Client: The target is a DUF2508 domain-containing protein from Bacillota: MTVGRRRGKNPRQEERQFLMEGVAQTRVLLNQAYAQFNLHSDPDLVESCVYEINALRSRYSYLVRQVKRLDASDEGLS

The starting nanobody, numbered sequentially along its chain, is: EVQLVESGGGVVQPGGSLRLSCAASGFNFSRDIMYWYRQAAGIERELIASILNPSPIDYVDSVKGRFTISRDNSENTMYLQMNSLRAEDTGLYYCAKAKGIGIVFFGDDLDNVYWGQGTLVTVSS

This is the structural model for those sequences.
Amino acid sequence: MTVGRRRGKNPRQEERQFLMEGVAQTRVLLNQAYAQFNLHSDPDLVESCVYEINALRSRYSYLVRQVKRLDASDEGLS
Amino acid sequence: EVQLVESGGGVVQPGGSLRLSCAASGFNFSRDIMYWYRQAAGIERELIASILNPSPIDYVDSVKGRFTISRDNSENTMYLQMNSLRAEDTGLYYCAKAKGIGIVFFGDDLDNVYWGQGTLVTVSS
């Protein structure tokens, strides 16, 4: 029996790794945006930070949801 | 000193409603992200909702559409309106905040948060 190798990791593992890298990146961006929110006292800059945090949170939510779909169970990584 | 005091728990029938409150002091409430957690018997404490000021607001899927988190920064108080309650919502409900500057995400380890004492919610027929 010839052991067939897919080029690189299997597609599900590669997709999961890509998504997890996106999750990690987005967590960093969220913490940076929250730090900026806490540095500003000007109302317009504070409002600007809130919009940025909201956008990044939506991206984070999407990425986490996709990882959960791939894990197919509540036993997935958190 | 950071203090978080939950109240508003009680016994309610399935389909009923409760409103929880968290009185906060000892930190800059209006600039901090506030969290609600719950703990059912035999289960680890679960983050269920979070709120900045006034957004973003996040919920765990199991409570979306039924629970509403809100805050009143002039009163240093956070609320959780719980509607359409189910038996599986029974447990201790805690408010929390991070000890340092940073965001607590769903599924994170809970070593670095301040906790309240909890308020008991019992949903039984």
């Amino acid at each position: 029996m010839t052991v067939g190798r897919r080029r690189g990791k299997n597609p599900r593992q590669e997709e999961r790794q890509f998504l997890m890298e996106g999750v990690a990146q987005t967590r960093v961006l969220l913490n940076q945006a929250y730090a900026q929110f806490n540095l500003h006292s000007d109302p317009d800059l504070v409002e600007s930070c809130v919009y940025e945090i909201n956008a990044l949170r939506s991206r984070y939510s999407y990425l986490v949801r996709q990882v959960k779909r791939l894990d197919a169970s509540d036993e997935g990584l958190s | 000193e950071v203090q978080l005091v939950e109240s508003g728990g009680g016994v309610v029938q399935p389909g009923g409603s409760l409103r929880l409150s968290c009185a906060a002091s000892g930190f800059n409430f209006s600039r901090d992200i506030m969290y609600w957690y719950r703990q059912a018997a035999g289960i680890e404490r679960e983050l269920i909702a979070s709120i900045l000021n006034p957004s973003p607001i996040d919920y765990v899927d199991s409570v979306k559409g039924r629970f509403t988190i809100s805050r009143d920064n002039s009163e240093n108080t956070m609320y959780l309106q719980m509607n359409s309650l189910r038996a599986e919502d029974t447990g201790l409900y805690y408010c929390a905040k991070a000890k340092g500057i940073g965001i607590v995400f769903f599924g994170d380890d809970l070593d670095n948060v301040y906790w309240g004492q909890g308020t008991l919610v019992t949903v039984s027929s």

Consultant: All structures and binding effects here are computed, and would need experiments to confirm them.

Client: Does P56I in the binder's CDR2 weaken the interaction?

Consultant: No, it is predicted to tighten. Proline rests against target I53, N54 and R57; isoleucine keeps all three and also reaches V50. Covering more of this helix's nonpolar surface probably helps, though neighboring contacts change too. P56I joins the baseline.

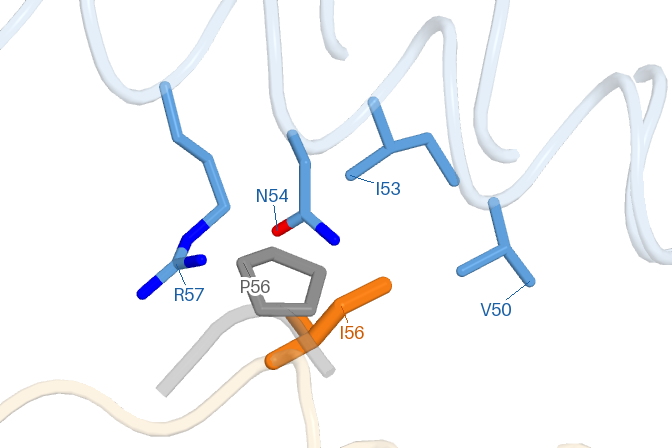
P56I beside target V50, I53, N54 and R57, with the old side chain gray, the new one orange and target residues blue. Only one of the repeated predictions is pictured each time, with dashes for its possible hydrogen bonds; only those that persist from model to model count as bonds in the text.

Client: Quick check on R31T with I57V: gain, loss, or wash?

Consultant: A large predicted loss, with no reliable placement of the binder. In the baseline, binder R31 in CDR1 hydrogen-bonds to the backbone of target F37 and H40, while binder I57 bonds through its backbone to target R57. This variant cannot separate the two substitutions.

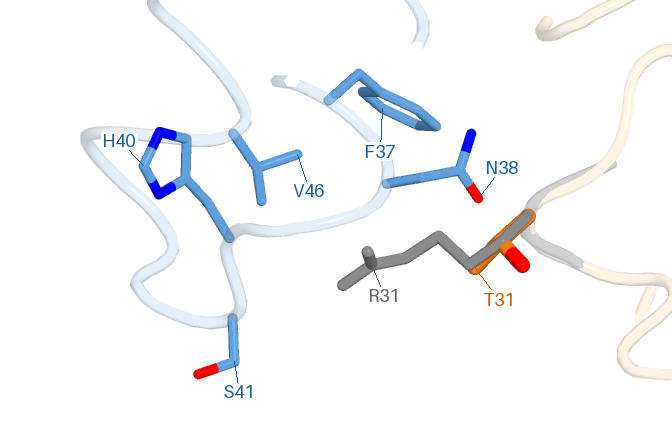
R31T laid onto the baseline pose, near target F37, N38 and H40.

Client: Does L52M with I56Q improve recognition of the target?

Consultant: No, predicted recognition worsens sharply, and the pose becomes uncertain. Binder L52 ordinarily lies against target Y34 and F37, and I56 against target V50 and I53. Flexible methionine or polar glutamine may suit these hydrophobic surfaces poorly.

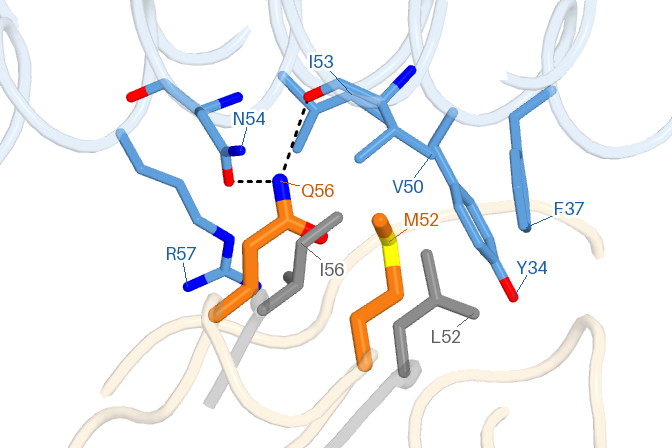
L52M and I56Q with target Y34, F37, V50 and I53.

Client: With I33Q, is binding tightened or loosened?

Consultant: Greatly loosened, by the look of the prediction. Binder I33 meets target Y34 through both side-chain packing and a backbone hydrogen bond. Glutamine yields no dependable pose, suggesting that the ring needs a nonpolar neighbor here.

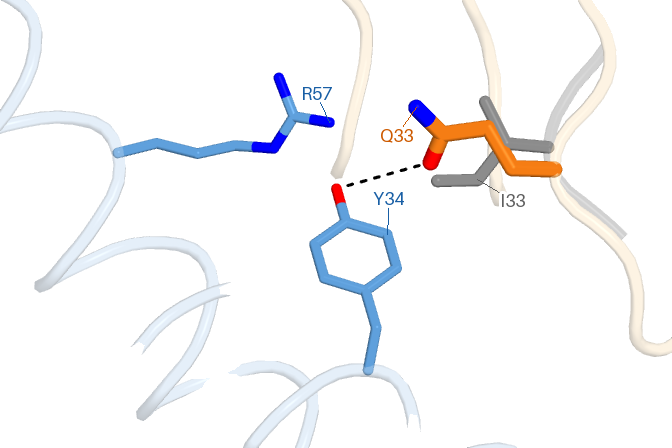
I33Q with target Y34 and R57.

Client: Does I56D with I57P weaken the interaction?

Consultant: Yes, severely in the model, which settles on no convincing complex. Aspartate would put charge beside target V50 and I53, while proline could disturb the binder's backbone bond to target R57. Either could be responsible.

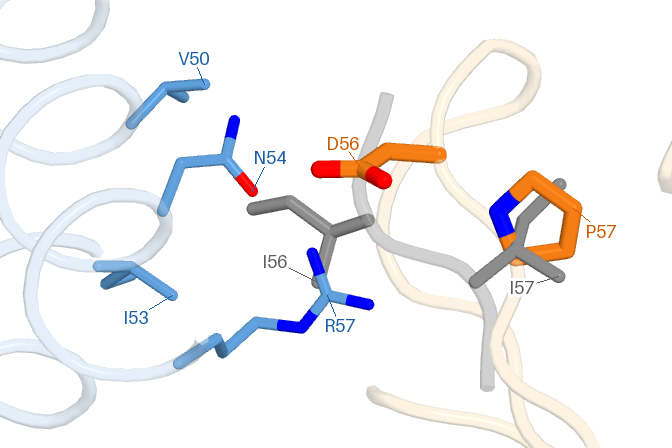
I56D and I57P laid onto the baseline pose, near target V50, I53 and R57.

Client: I33A with S55I: gain, loss, or wash?

Consultant: A heavy computed loss, without a trustworthy pose. Alanine removes most of the side chain facing target Y34, and isoleucine adds bulk where binder S55 makes a backbone bond with target R57. Their separate costs are unknown.

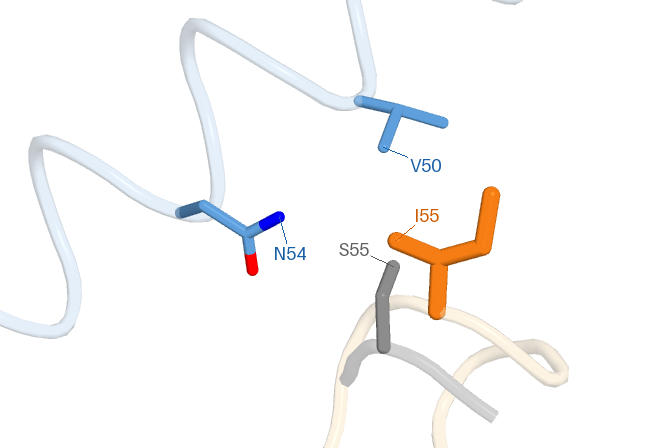
S55I with target V50 and N54.

Client: Does I56L confer improved recognition?

Consultant: No, modelled recognition worsens. Leucine still meets target V50, I53 and N54 but loses R57, although binder D58 picks up packing there. The two side chains are similarly hydrophobic, so shape seems to matter.

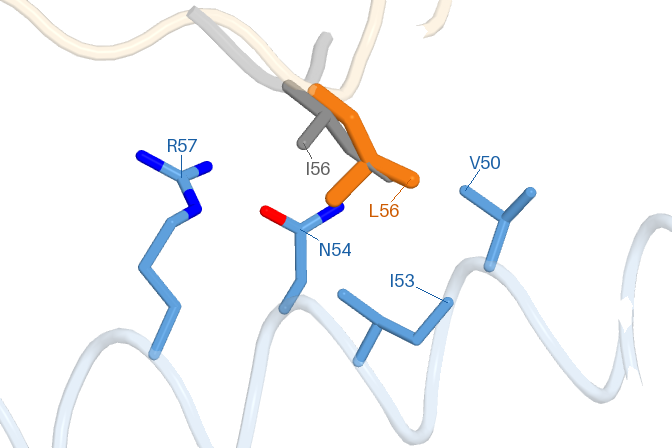
I56L with target V50, I53, N54 and R57.

Client: With G102K in CDR3, is binding tightened or loosened?

Consultant: Much tightened, according to the prediction, so G102K enters the baseline. The contacts don't explain it: glycine and lysine both only graze target N31 and Y34. Binder I101 trades target A35 for N38, and binder S55 loses its backbone bond. Replacing glycine may steady the loop.

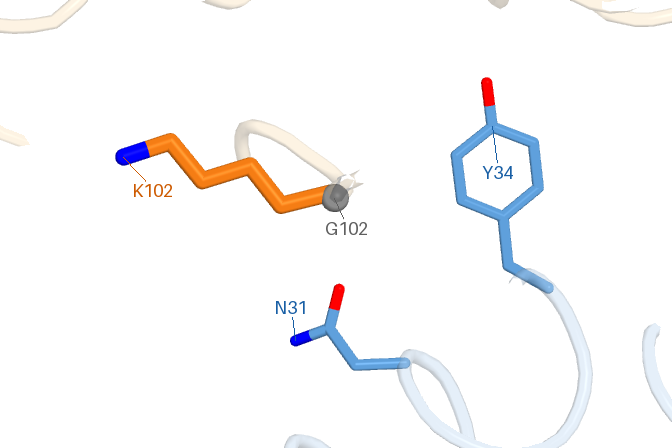
G102K with target N31 and Y34.

Client: Does R31T alone weaken the interaction?

Consultant: Yes, the predicted weakening is large, and no credible pose remains. This substitution is therefore damaging even without I57V. Threonine is probably too short to lie against target F37 and reach the backbone of F37 and H40 as arginine does.

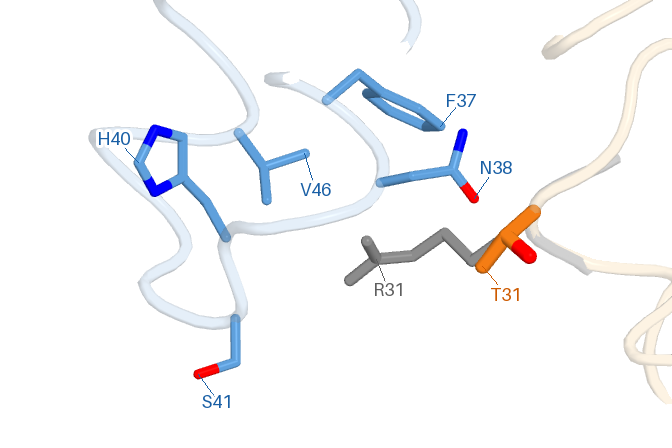
R31T laid onto the baseline pose, near target F37, H40 and S41.

Client: Sanity check on D32S with K102V: gain, loss, or wash?

Consultant: A predicted gain, and both carry forward into the baseline. Serine gives up aspartate's hydrogen bond to target Y34, while valine, like lysine, hardly meets the target. Binder S55 gains a bond to target N54, and binder R31 loses its backbone bond to Y34. Neither substitution can claim the credit, but positive charge at binder position 102 looks dispensable.

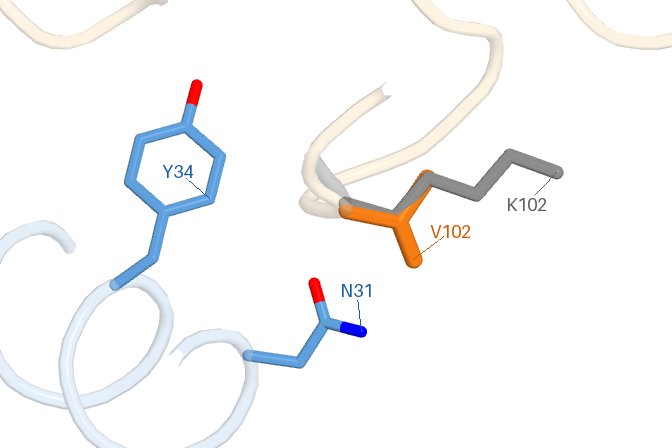
K102V with target N31 and Y34.

Client: Does I33Y with I103F improve recognition?

Consultant: No, computed recognition is far worse. Tyrosine keeps the contacts with target Y34. Phenylalanine exchanges packing on target N31 for I53, retaining the backbone bond to N31, and binder S55 loses its bond to target N54. With so much preserved, the size of the loss is unexplained; the rings may crowd Y34.

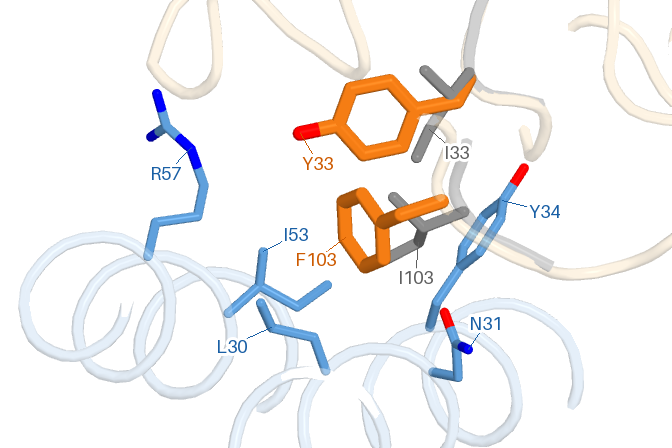
I33Y and I103F with target L30, N31, Y34 and I53.

Client: With L52N, is binding tightened or loosened?

Consultant: Markedly loosened in the prediction, leaving the binder's position unresolved. Asparagine is close to leucine in size but polar, so the aromatic pair of target Y34 and F37 probably needs a hydrophobic partner.

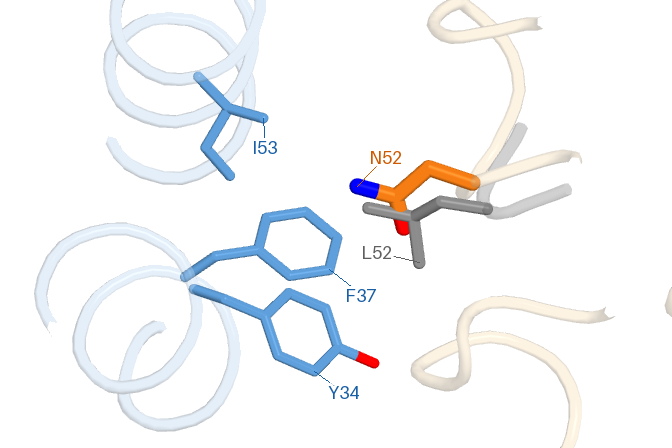
L52N with target Y34, F37 and I53.

Client: Does I56Y weaken the interaction?

Consultant: No, the predicted interaction is essentially unaffected. Tyrosine keeps target I53 and R57 but loses V50. Binder R31 and L52 gain contacts with target V46 and I53 respectively, and binder N53 replaces S55 in bonding to target N54. These changes may cancel out. The baseline keeps isoleucine.

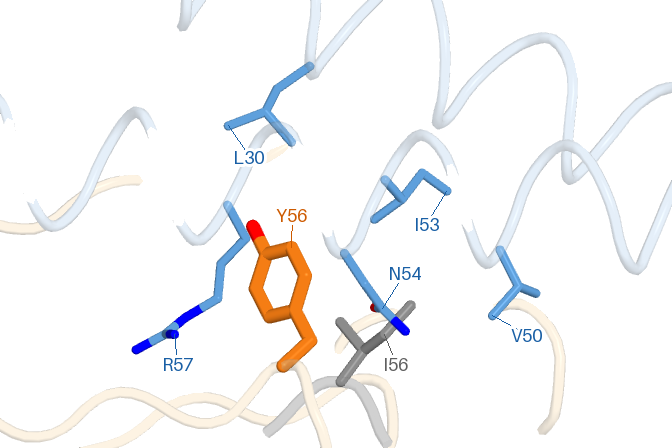
I56Y with target V50, I53, N54 and R57.

Client: And I101G: gain, loss, or wash?

Consultant: A modelled loss. Binder I101 sits against target Y34 and N38, whereas glycine only brushes Y34. Binder R31 recovers its backbone bond to Y34, apparently too little to replace the missing side chain.

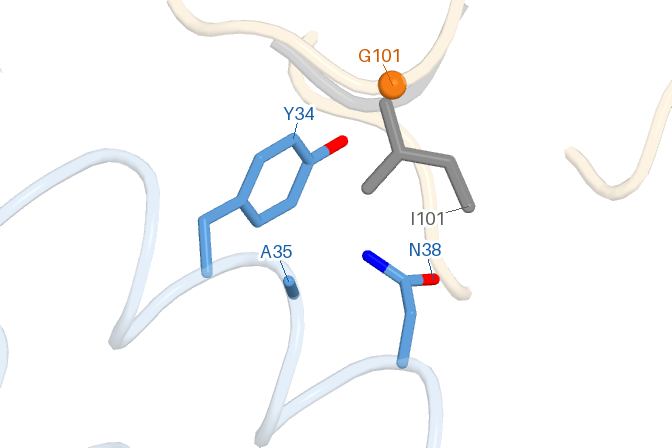
I101G with target Y34, A35 and N38.

Client: Does I56W with I103L confer better recognition?

Consultant: No, recognition is expected to worsen. Leucine preserves the contacts of binder I103, while tryptophan swaps target V50 for L30. Despite new packing elsewhere, binder L52 loses target F37 and binder S55 loses its bond to target N54. The bulky ring may displace its neighbors, but neither substitution is isolated.

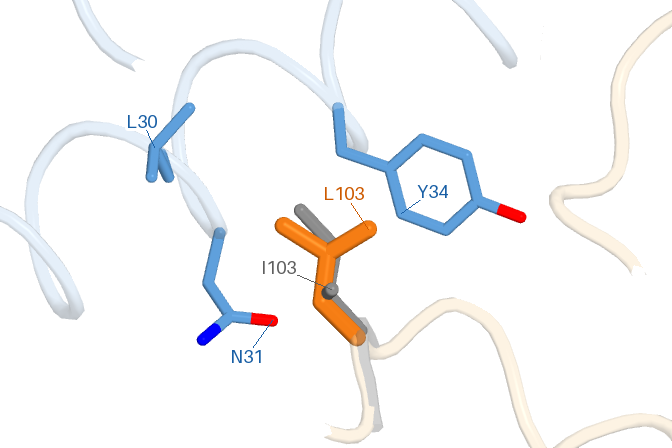
I103L with target L30, N31 and Y34.

Client: With R31I, is binding tightened or loosened?

Consultant: Loosened a great deal, going by the model. The binder shifts, and isoleucine meets target R16 instead of F37, N38 and H40. Its side chain cannot donate hydrogen bonds, which supports the idea that arginine anchors the pose.

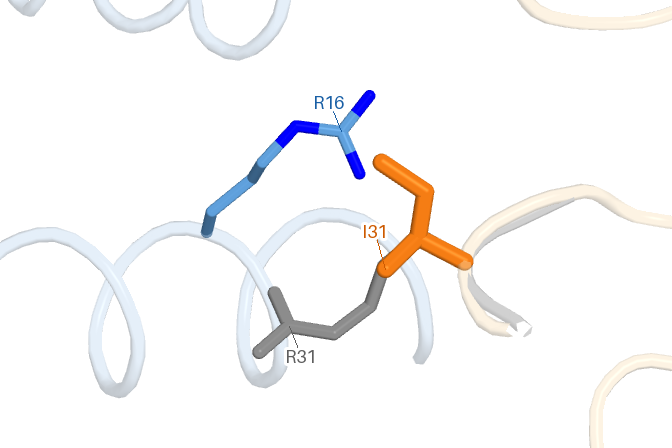
R31I near target R16, with the old binder laid onto the new pose.

Client: Which variant ranks highest overall?

Consultant: The one carrying D32S, P56I and G102V relative to the start. Its predicted binding is far better, and its interface is modelled with confidence: EVQLVESGGGVVQPGGSLRLSCAASGFNFSRSIMYWYRQAAGIERELIASILNPSIIDYVDSVKGRFTISRDNSENTMYLQMNSLRAEDTGLYYCAKAKGIVIVFFGDDLDNVYWGQGTLVTVSS

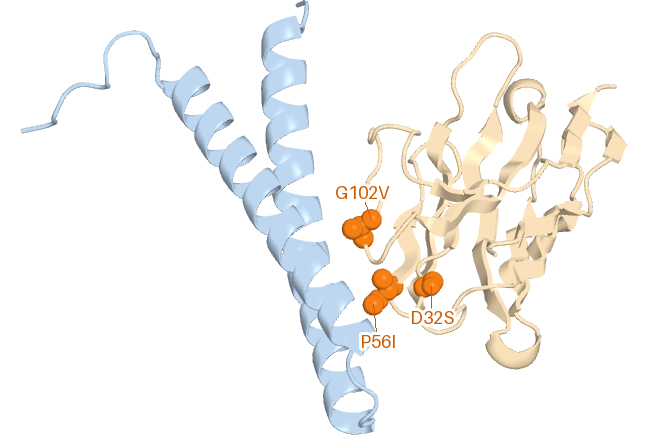
The whole final complex, with the target pale blue, the binder pale orange and the side chains from D32S, P56I and G102V as orange spheres.

Client: What does this target want from a binder?

Consultant: The predictions favor aliphatic side chains around target Y34, supplied by binder I33, L52, I101 and I103. They also favor arginine at binder position 31, reaching the backbone where the target's helix gives way to a loop. At binder position 56, isoleucine or tyrosine suits target I53 and R57 better than the alternatives appear to, and position 102 seems to prefer a side chain to glycine.

Binder F105 packs against target R27, L30 and Y60, while binder D58 and D108 form salt bridges with target R57 and R27 respectively, though no variant tests those three positions.

The predictions argue against threonine or isoleucine at binder position 31, polar amides at 33 or 52, proline or leucine at 56, and glycine at 101. Aromatic rings at 33 and 103, and glutamine, aspartate or tryptophan at 56, also look unfavorable, but that evidence comes only from paired substitutions.